# Side-chain edits in a nanobody against a DUF402 domain-containing protein

Target, a DUF402 domain-containing protein: MSGSTDPSDNSEWRLLRVQAGERLLWLCVVNPELWTYVYIPDSGRFHLNKGVFVDYVWDGELTYVPIDVQEARDLIAARVGALPPAITSDQRRRYLSDEQLDTEVAFTHVERASRERDAKPES

Starting nanobody: QWQLVESGGGLVQAGGSLRLSCTASGFTVSTMIMGWYRQTAGNEREWVAFIKVLGGTLYADSVKGRFTISRDNAKNTVYLQMNSLKPEDTAVYYCAAFDPKTRQKSWGQGTPVTVSS

Co-folded model of the target and the binder:
């Protein structure tokens, strides 16, 4: 019964709403290895973001609020994270060419992780 | 109590190399994101390198290709190999640990590195 239980399995996937003060900036997903991906409506996908990773782990300039998949879908419908129209050249290329994560795959991982936490009563 | 102790800093000529070490007690480095920051006089700390739980690494652009972060789990120690050092690398270097489950952070006391021209 000791199948290959990977310590990095999907129980650590999290969705976050990212804010600067009151200003809503991004929908973000964090995987078990703490790679951070930011949703970009222009592509419809999550994209790896080094700056957000560093802020999330250490710098703490932004606020990160845990959310569930339903709220994440609402943020997607509201087009949260659309690229600024004024500066899209090199930044657009950088954002859109970074490692990508399929949105429904990410949500599946997050929902599975949430059910596993809820299925383990602590008291 | 979590503790991080850095060592290996010192004075070195430009173009030289140093290896910094950071030994942890109170926790296991293989379960944490471990990293190095540095701080120059009059500036905020800036990140240098991270090594993640499964071994993935991340480097600041200013050090990529010159610095290498690594981990020895048996010694509960993280290293920063610094090659091709420049005067701009002069700073106090801090070891850092981040627990991805609890979000707890810990710093070492720092080890100074001076790169002379």
């Amino acid at each position: 019964m000791s199948g290959s239980t990977d310590p990095s399995d999907n129980s650590e996937w999290r969705l976050l709403r990212v804010q600067a003060g009151e200003r809503l900036l991004w929908l973000c997903v964090v995987n078990p290895e703490l790679w951070t991906y930011v949703y970009i409506p222009d592509s419809g996908r999550f994209h790896l973001n080094k700056g957000v990773f560093v802020d999330y782990v250490w710098d703490g300039e932004l606020t990160y609020v845990p959310i569930d998949v339903q709220e994440a879908r609402d943020l997607i419908a509201a087009r949260v994270g659309a690229l600024p129209p004024a500066i899209t050249s090199d930044q657009r290329r950088r954002y859109l060419s970074d490692e990508q994560l399929d949105t429904e795959v990410a949500f599946t991982h997050v929902e599975r992780a949430s059910r596993e936490r809820d299925a383990k009563p602590e008291s | 109590q979590w503790q991080l102790v850095e060592s290996g800093g010192g004075l070195v000529q430009a173009g030289g190399s140093l290896r910094l070490s950071c030994t942890a007690s109170g926790f296991t480095v293989s379960t944490m994101i471990m990293g190095w920051y540095r701080q120059t006089a009059g500036n905020e700390r800036e990140w240098v390198a991270f090594i993640k739980v499964l071994g993935g690494t991340l480097y600041a652009d200013s050090v990529k290709g010159r610095f290498t972060i690594s981990r020895d789990n048996a010694k509960n120690t993280v290293y920063l190999q610094m090659n091709s050092l420049k005067p701009e690398d002069t700073a106090v270097y801090y070891c850092a640990a981040f627990d991805p489950k609890t979000r707890q952070k810990s710093w070492g006391q720092g080890t100074p590195v001076t790169v002379s021209s």

The target site combines helical residues, including Lys50, Phe53, Val54, Tyr56, Val57 and Trp58, with the strand residues Leu34 and Trp35 and the loop residue Glu33. The starting nanobody covers this largely nonpolar surface with its CDR2 and CDR3 loops and part of its framework. Residues are numbered sequentially along each chain, not by an antibody scheme.

All structures and outcomes here are computed, not measured, with each design judged at its predicted interface.

## 1. A96V and K105D

The CDR3 double mutant A96V, K105D scores below the starting design. Binder residues Ala96 and Lys105 both rest against target Trp58, and Lys105 also hydrogen-bonds to its backbone. The mutant cannot be placed reliably on the target, so its contacts are unknown and neither edit can be singled out. The starting design stays.

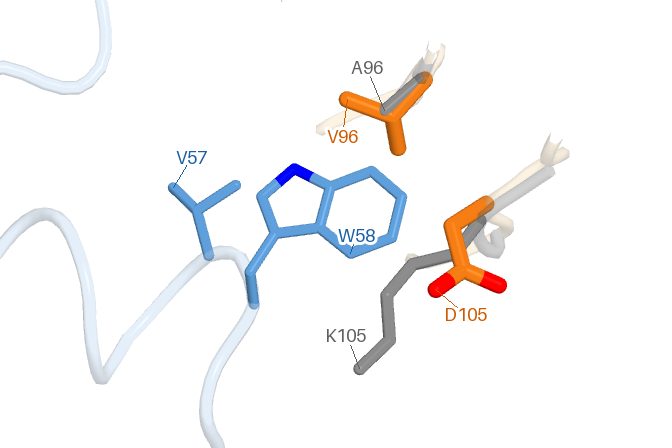
A96V and K105D laid onto the earlier design's pose near target Val57 and Trp58, with old side chains gray, new ones orange and target residues blue. Here and below, any dashes link polar atoms that lie close in one sampled model; the text counts only contacts that most of the models share.

## 2. L58D

L58D, in CDR2, is predicted to bind worse than the starting design and is dropped. Binder Leu58 lies against target Trp35, Lys50 and Phe53. The mutant's position is uncertain, but a short, charged aspartate is probably a poor substitute for leucine beside these aromatic rings.

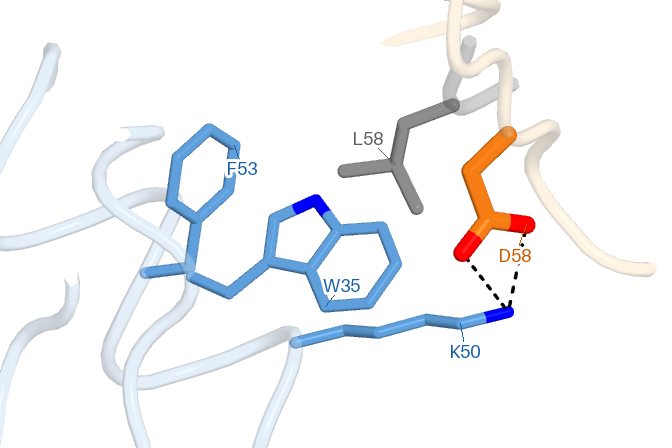
L58D with target Trp35, Lys50 and Phe53.

## 3. Y59Q and A96V

Together, Y59Q in CDR2 and A96V in CDR3 score above the starting design, and both are carried forward. Binder Tyr59 only grazes target Lys50, whereas Gln59 makes a backbone hydrogen bond to it. Binder Val96 keeps alanine's contact with target Trp58 and offers the ring more nonpolar surface.

Either edit could be responsible. Since A96V is tolerated here, K105D becomes the likelier cause of the loss in mutant 1.

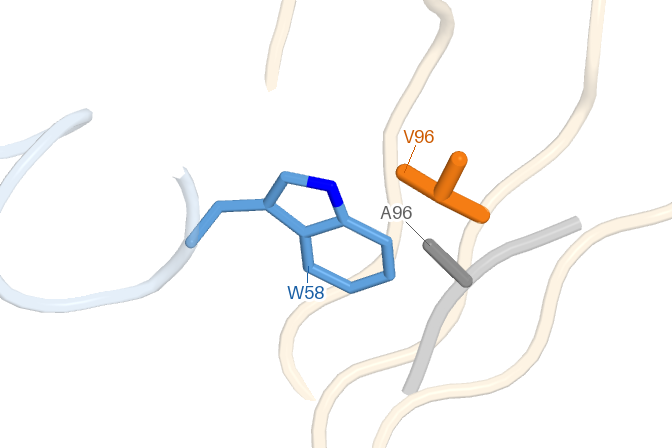
A96V beside target Trp58.

## 4. K52W and A97V

Combining K52W in CDR2 with A97V in CDR3 gives worse predicted binding than the best design so far, and neither is kept. Binder Lys52 lies along target Trp35 and Phe53, while binder Ala97 has only marginal contact with target Trp58. No dependable arrangement emerges for the mutant. Added bulk at either position may be the problem.

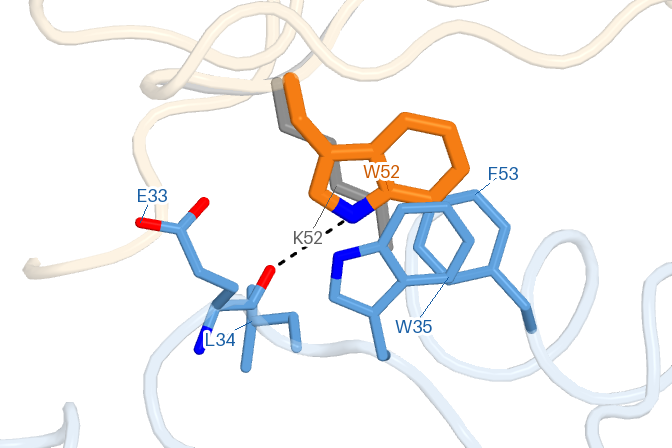
K52W with target Glu33, Leu34, Trp35 and Phe53.

## 5. I33V

The CDR1 edit I33V scores below the best design so far and is discarded. Binder Ile33 sits against target Phe53. Valine, one carbon smaller, only brushes target Leu34, Phe53 and Val57, which suggests that isoleucine's extra reach is needed to meet this hydrophobic patch.

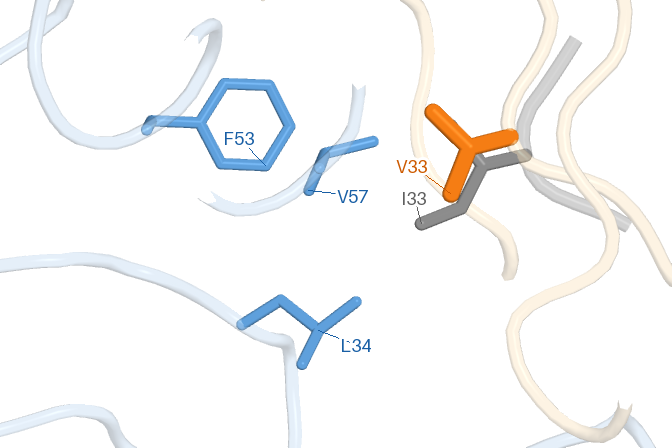
I33V with target Leu34, Phe53 and Val57.

## 6. V96W

With V96W, the nanobody is predicted to bind far worse than the best design so far. Binder Val96 sits directly against target Trp58, and the mutant has no reliable placement. A second tryptophan probably crowds the space that the target's ring occupies. Valine stays.

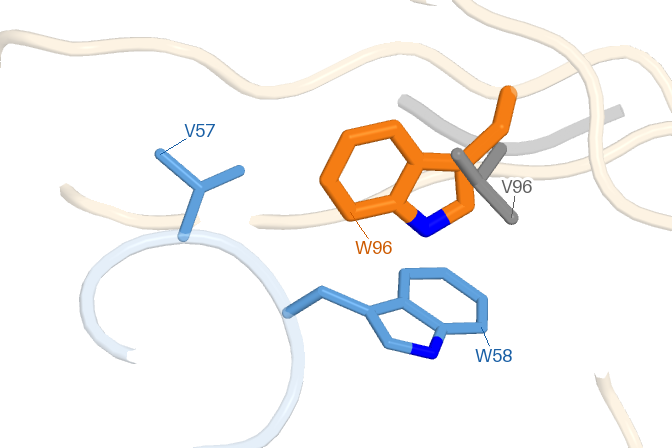
V96W near target Val57 and Trp58.

## 7. F98R

F98R, in CDR3, scores below the best design so far and is not retained. Binder Phe98 covers target Val57 and Trp58. The arginine's contacts cannot be established, but replacing an aromatic ring with a flexible, charged chain plausibly weakens this nonpolar packing.

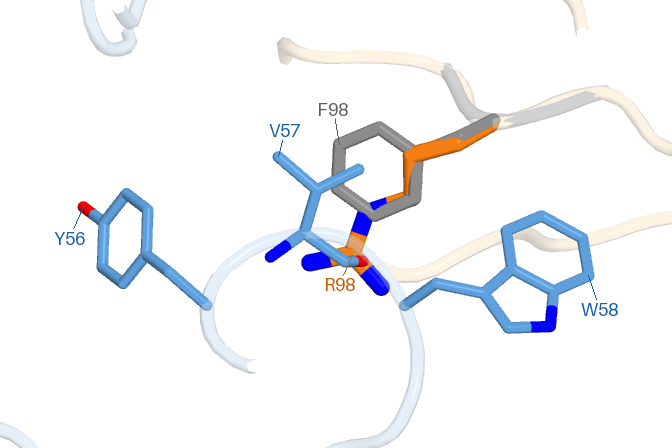
F98R laid onto the earlier design's pose, with target Tyr56, Val57 and Trp58.

## 8. I33L and T57R

The mutant carrying I33L in CDR1 and T57R in CDR2 is predicted to bind worse than the best design so far, and both edits are dropped. Beforehand, binder Ile33 meets target Phe53, and binder Thr57 just reaches target Trp35. The new complex is too uncertain to show whether leucine's different branching or the large, charged arginine is responsible.

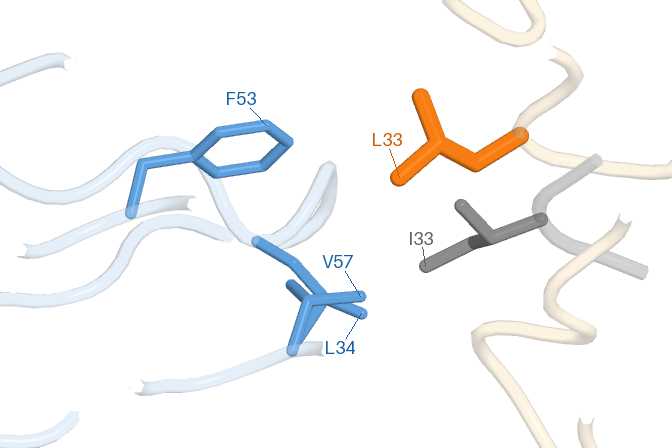
I33L with target Leu34, Phe53 and Val57.

## 9. F50D

F50D, in CDR2, scores above the best design so far and is carried forward. Binder Phe50 contacts target Phe53 and Val54. Aspartate keeps the Phe53 contact, gives up Val54 and adds a hydrogen bond to target Trp58. Tryptophan's ring NH is a hydrogen-bond donor, which may explain why a carboxylate suits this otherwise hydrophobic spot.

Shifts elsewhere may also contribute. Binder Ile33 gains packing with target Leu34, and binder Arg103 with target Tyr56, while binder Trp107 loses its contact with target Trp58.

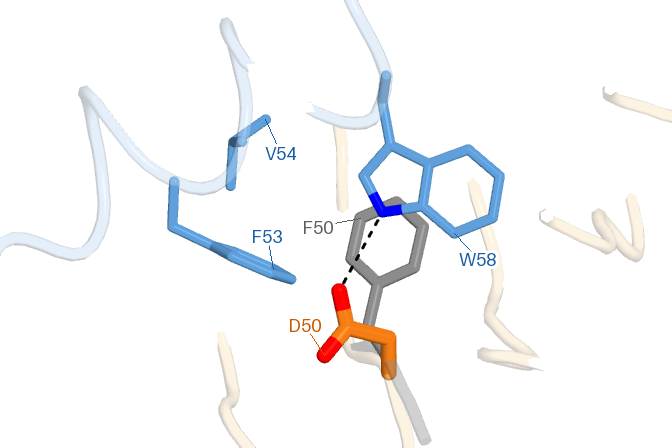
F50D with target Phe53, Val54 and Trp58.

## 10. G35P

Predicted binding is far worse with the CDR1 edit G35P than for the best design so far, so glycine stays. Binder Gly35 makes only glancing contact with target Trp58, and the mutant cannot be positioned with confidence. Proline restricts the backbone, removes its NH and adds bulk, so it may distort the nanobody or obstruct the target's ring.

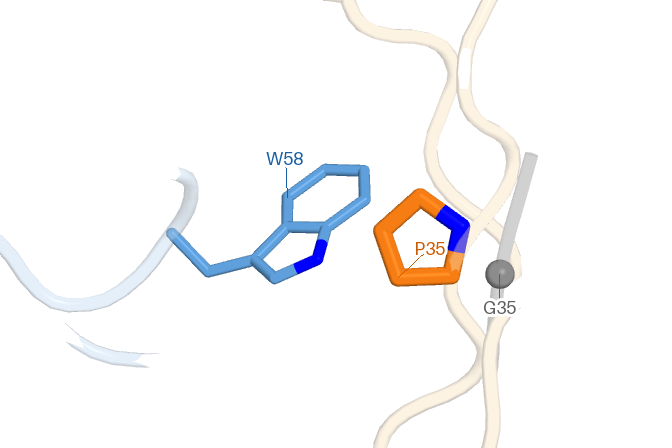
G35P laid onto the earlier design's pose beside target Trp58.

## 11. V96E

V96E scores far below the best design so far and is rejected. It replaces a nonpolar partner of target Trp58 with a longer, charged side chain. No trustworthy geometry is available, but the cost of burying that charge is a likely cause. An acid near this tryptophan is thus favored at binder position 50 but not at 96.

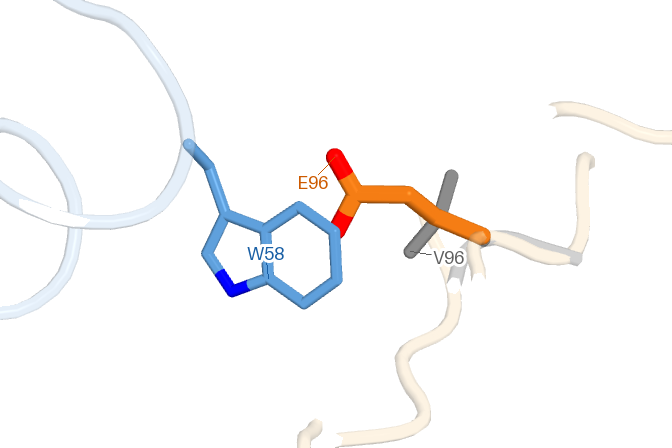
V96E laid onto the earlier design's pose beside target Trp58.

## 12. K52M

The K52M mutant is predicted to bind better than the best design so far and replaces it. Binder Met52 keeps lysine's contacts with target Trp35 and Phe53 and extends to target Glu33. Binder Asp50 also gains packing against target Trp58. Methionine is flexible and unbranched like lysine but uncharged, which probably suits the aromatic surroundings better.

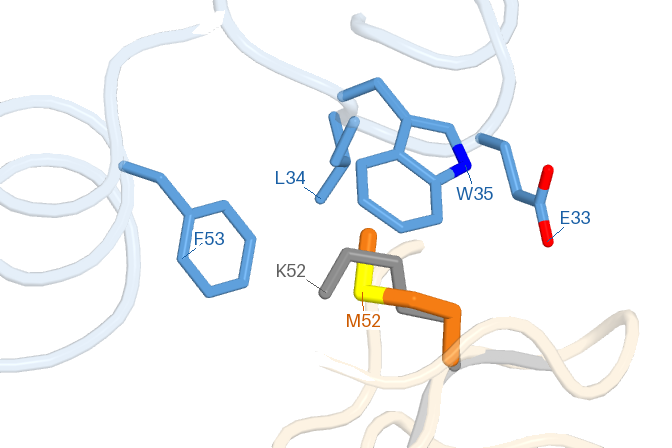
K52M with target Glu33, Leu34, Trp35 and Phe53.

## 13. M52D and V96I

Paired, M52D and V96I score far below the best design so far, and neither is kept. Binder Met52 spans target Glu33, Trp35 and Phe53, and binder Val96 abuts target Trp58; the mutant's contacts are unresolved. Aspartate could lose nonpolar packing and repel target Glu33, while isoleucine could overfill the space beside target Trp58. The two effects cannot be separated.

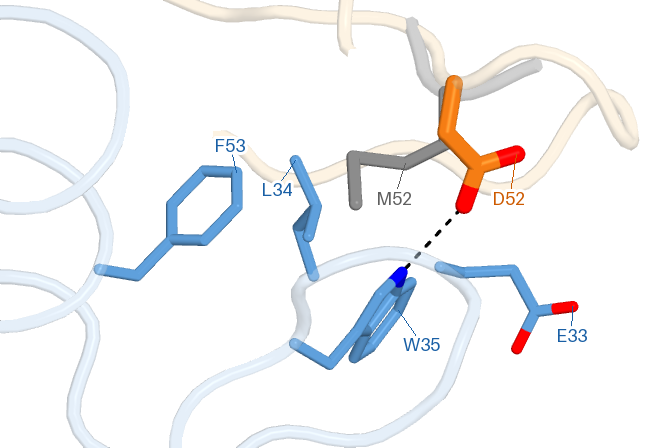
M52D with target Glu33, Leu34, Trp35 and Phe53.

## 14. I33V and F98H

I33V with F98H is predicted to bind worse than the best design so far, and the pair is set aside. The close contacts of binder Ile33 with target Leu34 and Phe53 give way to light ones with target Glu33, Leu34, Phe53 and Trp58. Binder His98 retains phenylalanine's contacts with target Leu34, Val57 and Trp58 and adds a hydrogen bond to the Val57 backbone. Binder Trp47 also gains contact with target Lys50.

Because I33V is unfavorable alone, it may account for the loss, leaving the effect of histidine open.

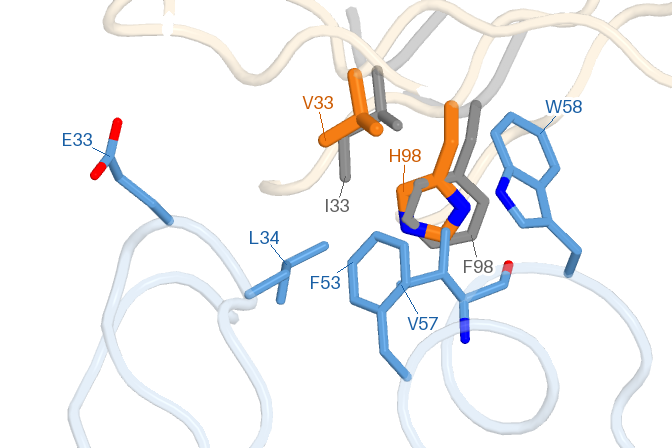
I33V and F98H with target Glu33, Leu34, Phe53, Val57 and Trp58.

## 15. Q59Y

Q59Y, which restores the original CDR2 tyrosine, scores about level with the best design so far, and glutamine stays. Both residues hydrogen-bond to target Lys50 through their backbone, so the side chain appears to matter little. This points to A96V as the source of the gain in mutant 3, although other positions have changed since.

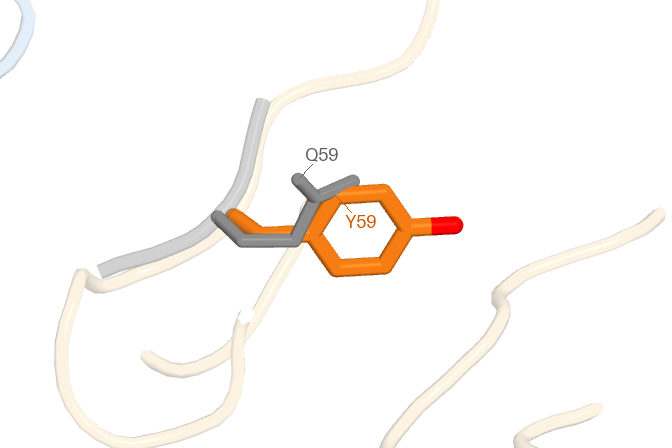
Q59Y, with no target residue close enough to be drawn.

## 16. T28P

Predicted binding is essentially unchanged by the CDR1 edit T28P, which is not adopted. Neither threonine nor proline makes lasting contact with the target, consistent with a position outside the interface.

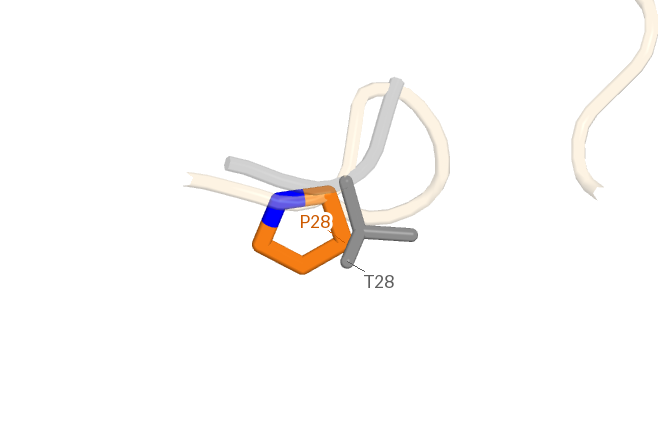
T28P, with no target residue near enough to be shown.

## The final design and what the target favors

The best design overall is mutant 12, carrying F50D, K52M, Y59Q and A96V. It scores far above the starting nanobody, and its interface is predicted with moderate confidence.

Final nanobody: QWQLVESGGGLVQAGGSLRLSCTASGFTVSTMIMGWYRQTAGNEREWVADIMVLGGTLQADSVKGRFTISRDNAKNTVYLQMNSLKPEDTAVYYCVAFDPKTRQKSWGQGTPVTVSS

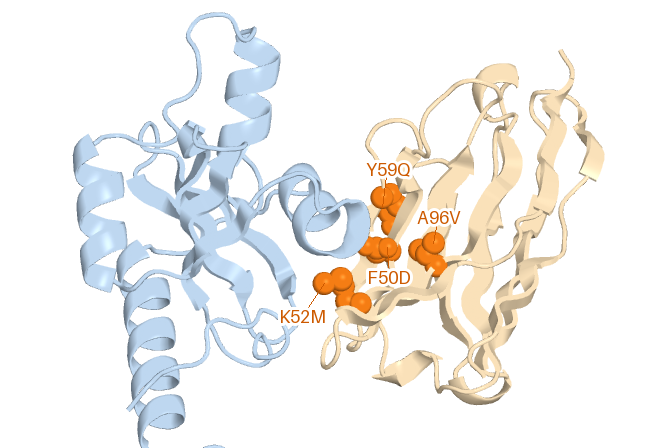
The whole final complex, with the target pale blue, the binder pale orange and side chains that differ from the start as orange spheres.

The predictions favor a binder that fits closely around target Trp58. Binder position 96 suits a small nonpolar valine, 98 an aromatic ring, and 50 an aspartate that can accept a hydrogen bond. Binder Tyr37 and Lys105 complete this enclosure.

The neighboring target patch of Leu34, Trp35 and Phe53 favors uncharged side chains with enough reach, supplied by binder Ile33, Met52 and Leu58. Polar contacts add to the modelled interface, although no edit tests the following ones: binder Asp61 forms salt bridges with target Lys50 and Arg94, binder Tyr37 hydrogen-bonds to target Asp59, and binder Arg103 to the backbone of target Tyr56.

On the binder, the predictions most strongly disfavor tryptophan or glutamate at 96 and proline at 35. They also disfavor valine at 33, aspartate at 58 and arginine at 98. Aspartate at 52 or 105 and tryptophan at 52 look unfavorable too, though that evidence comes only from paired edits.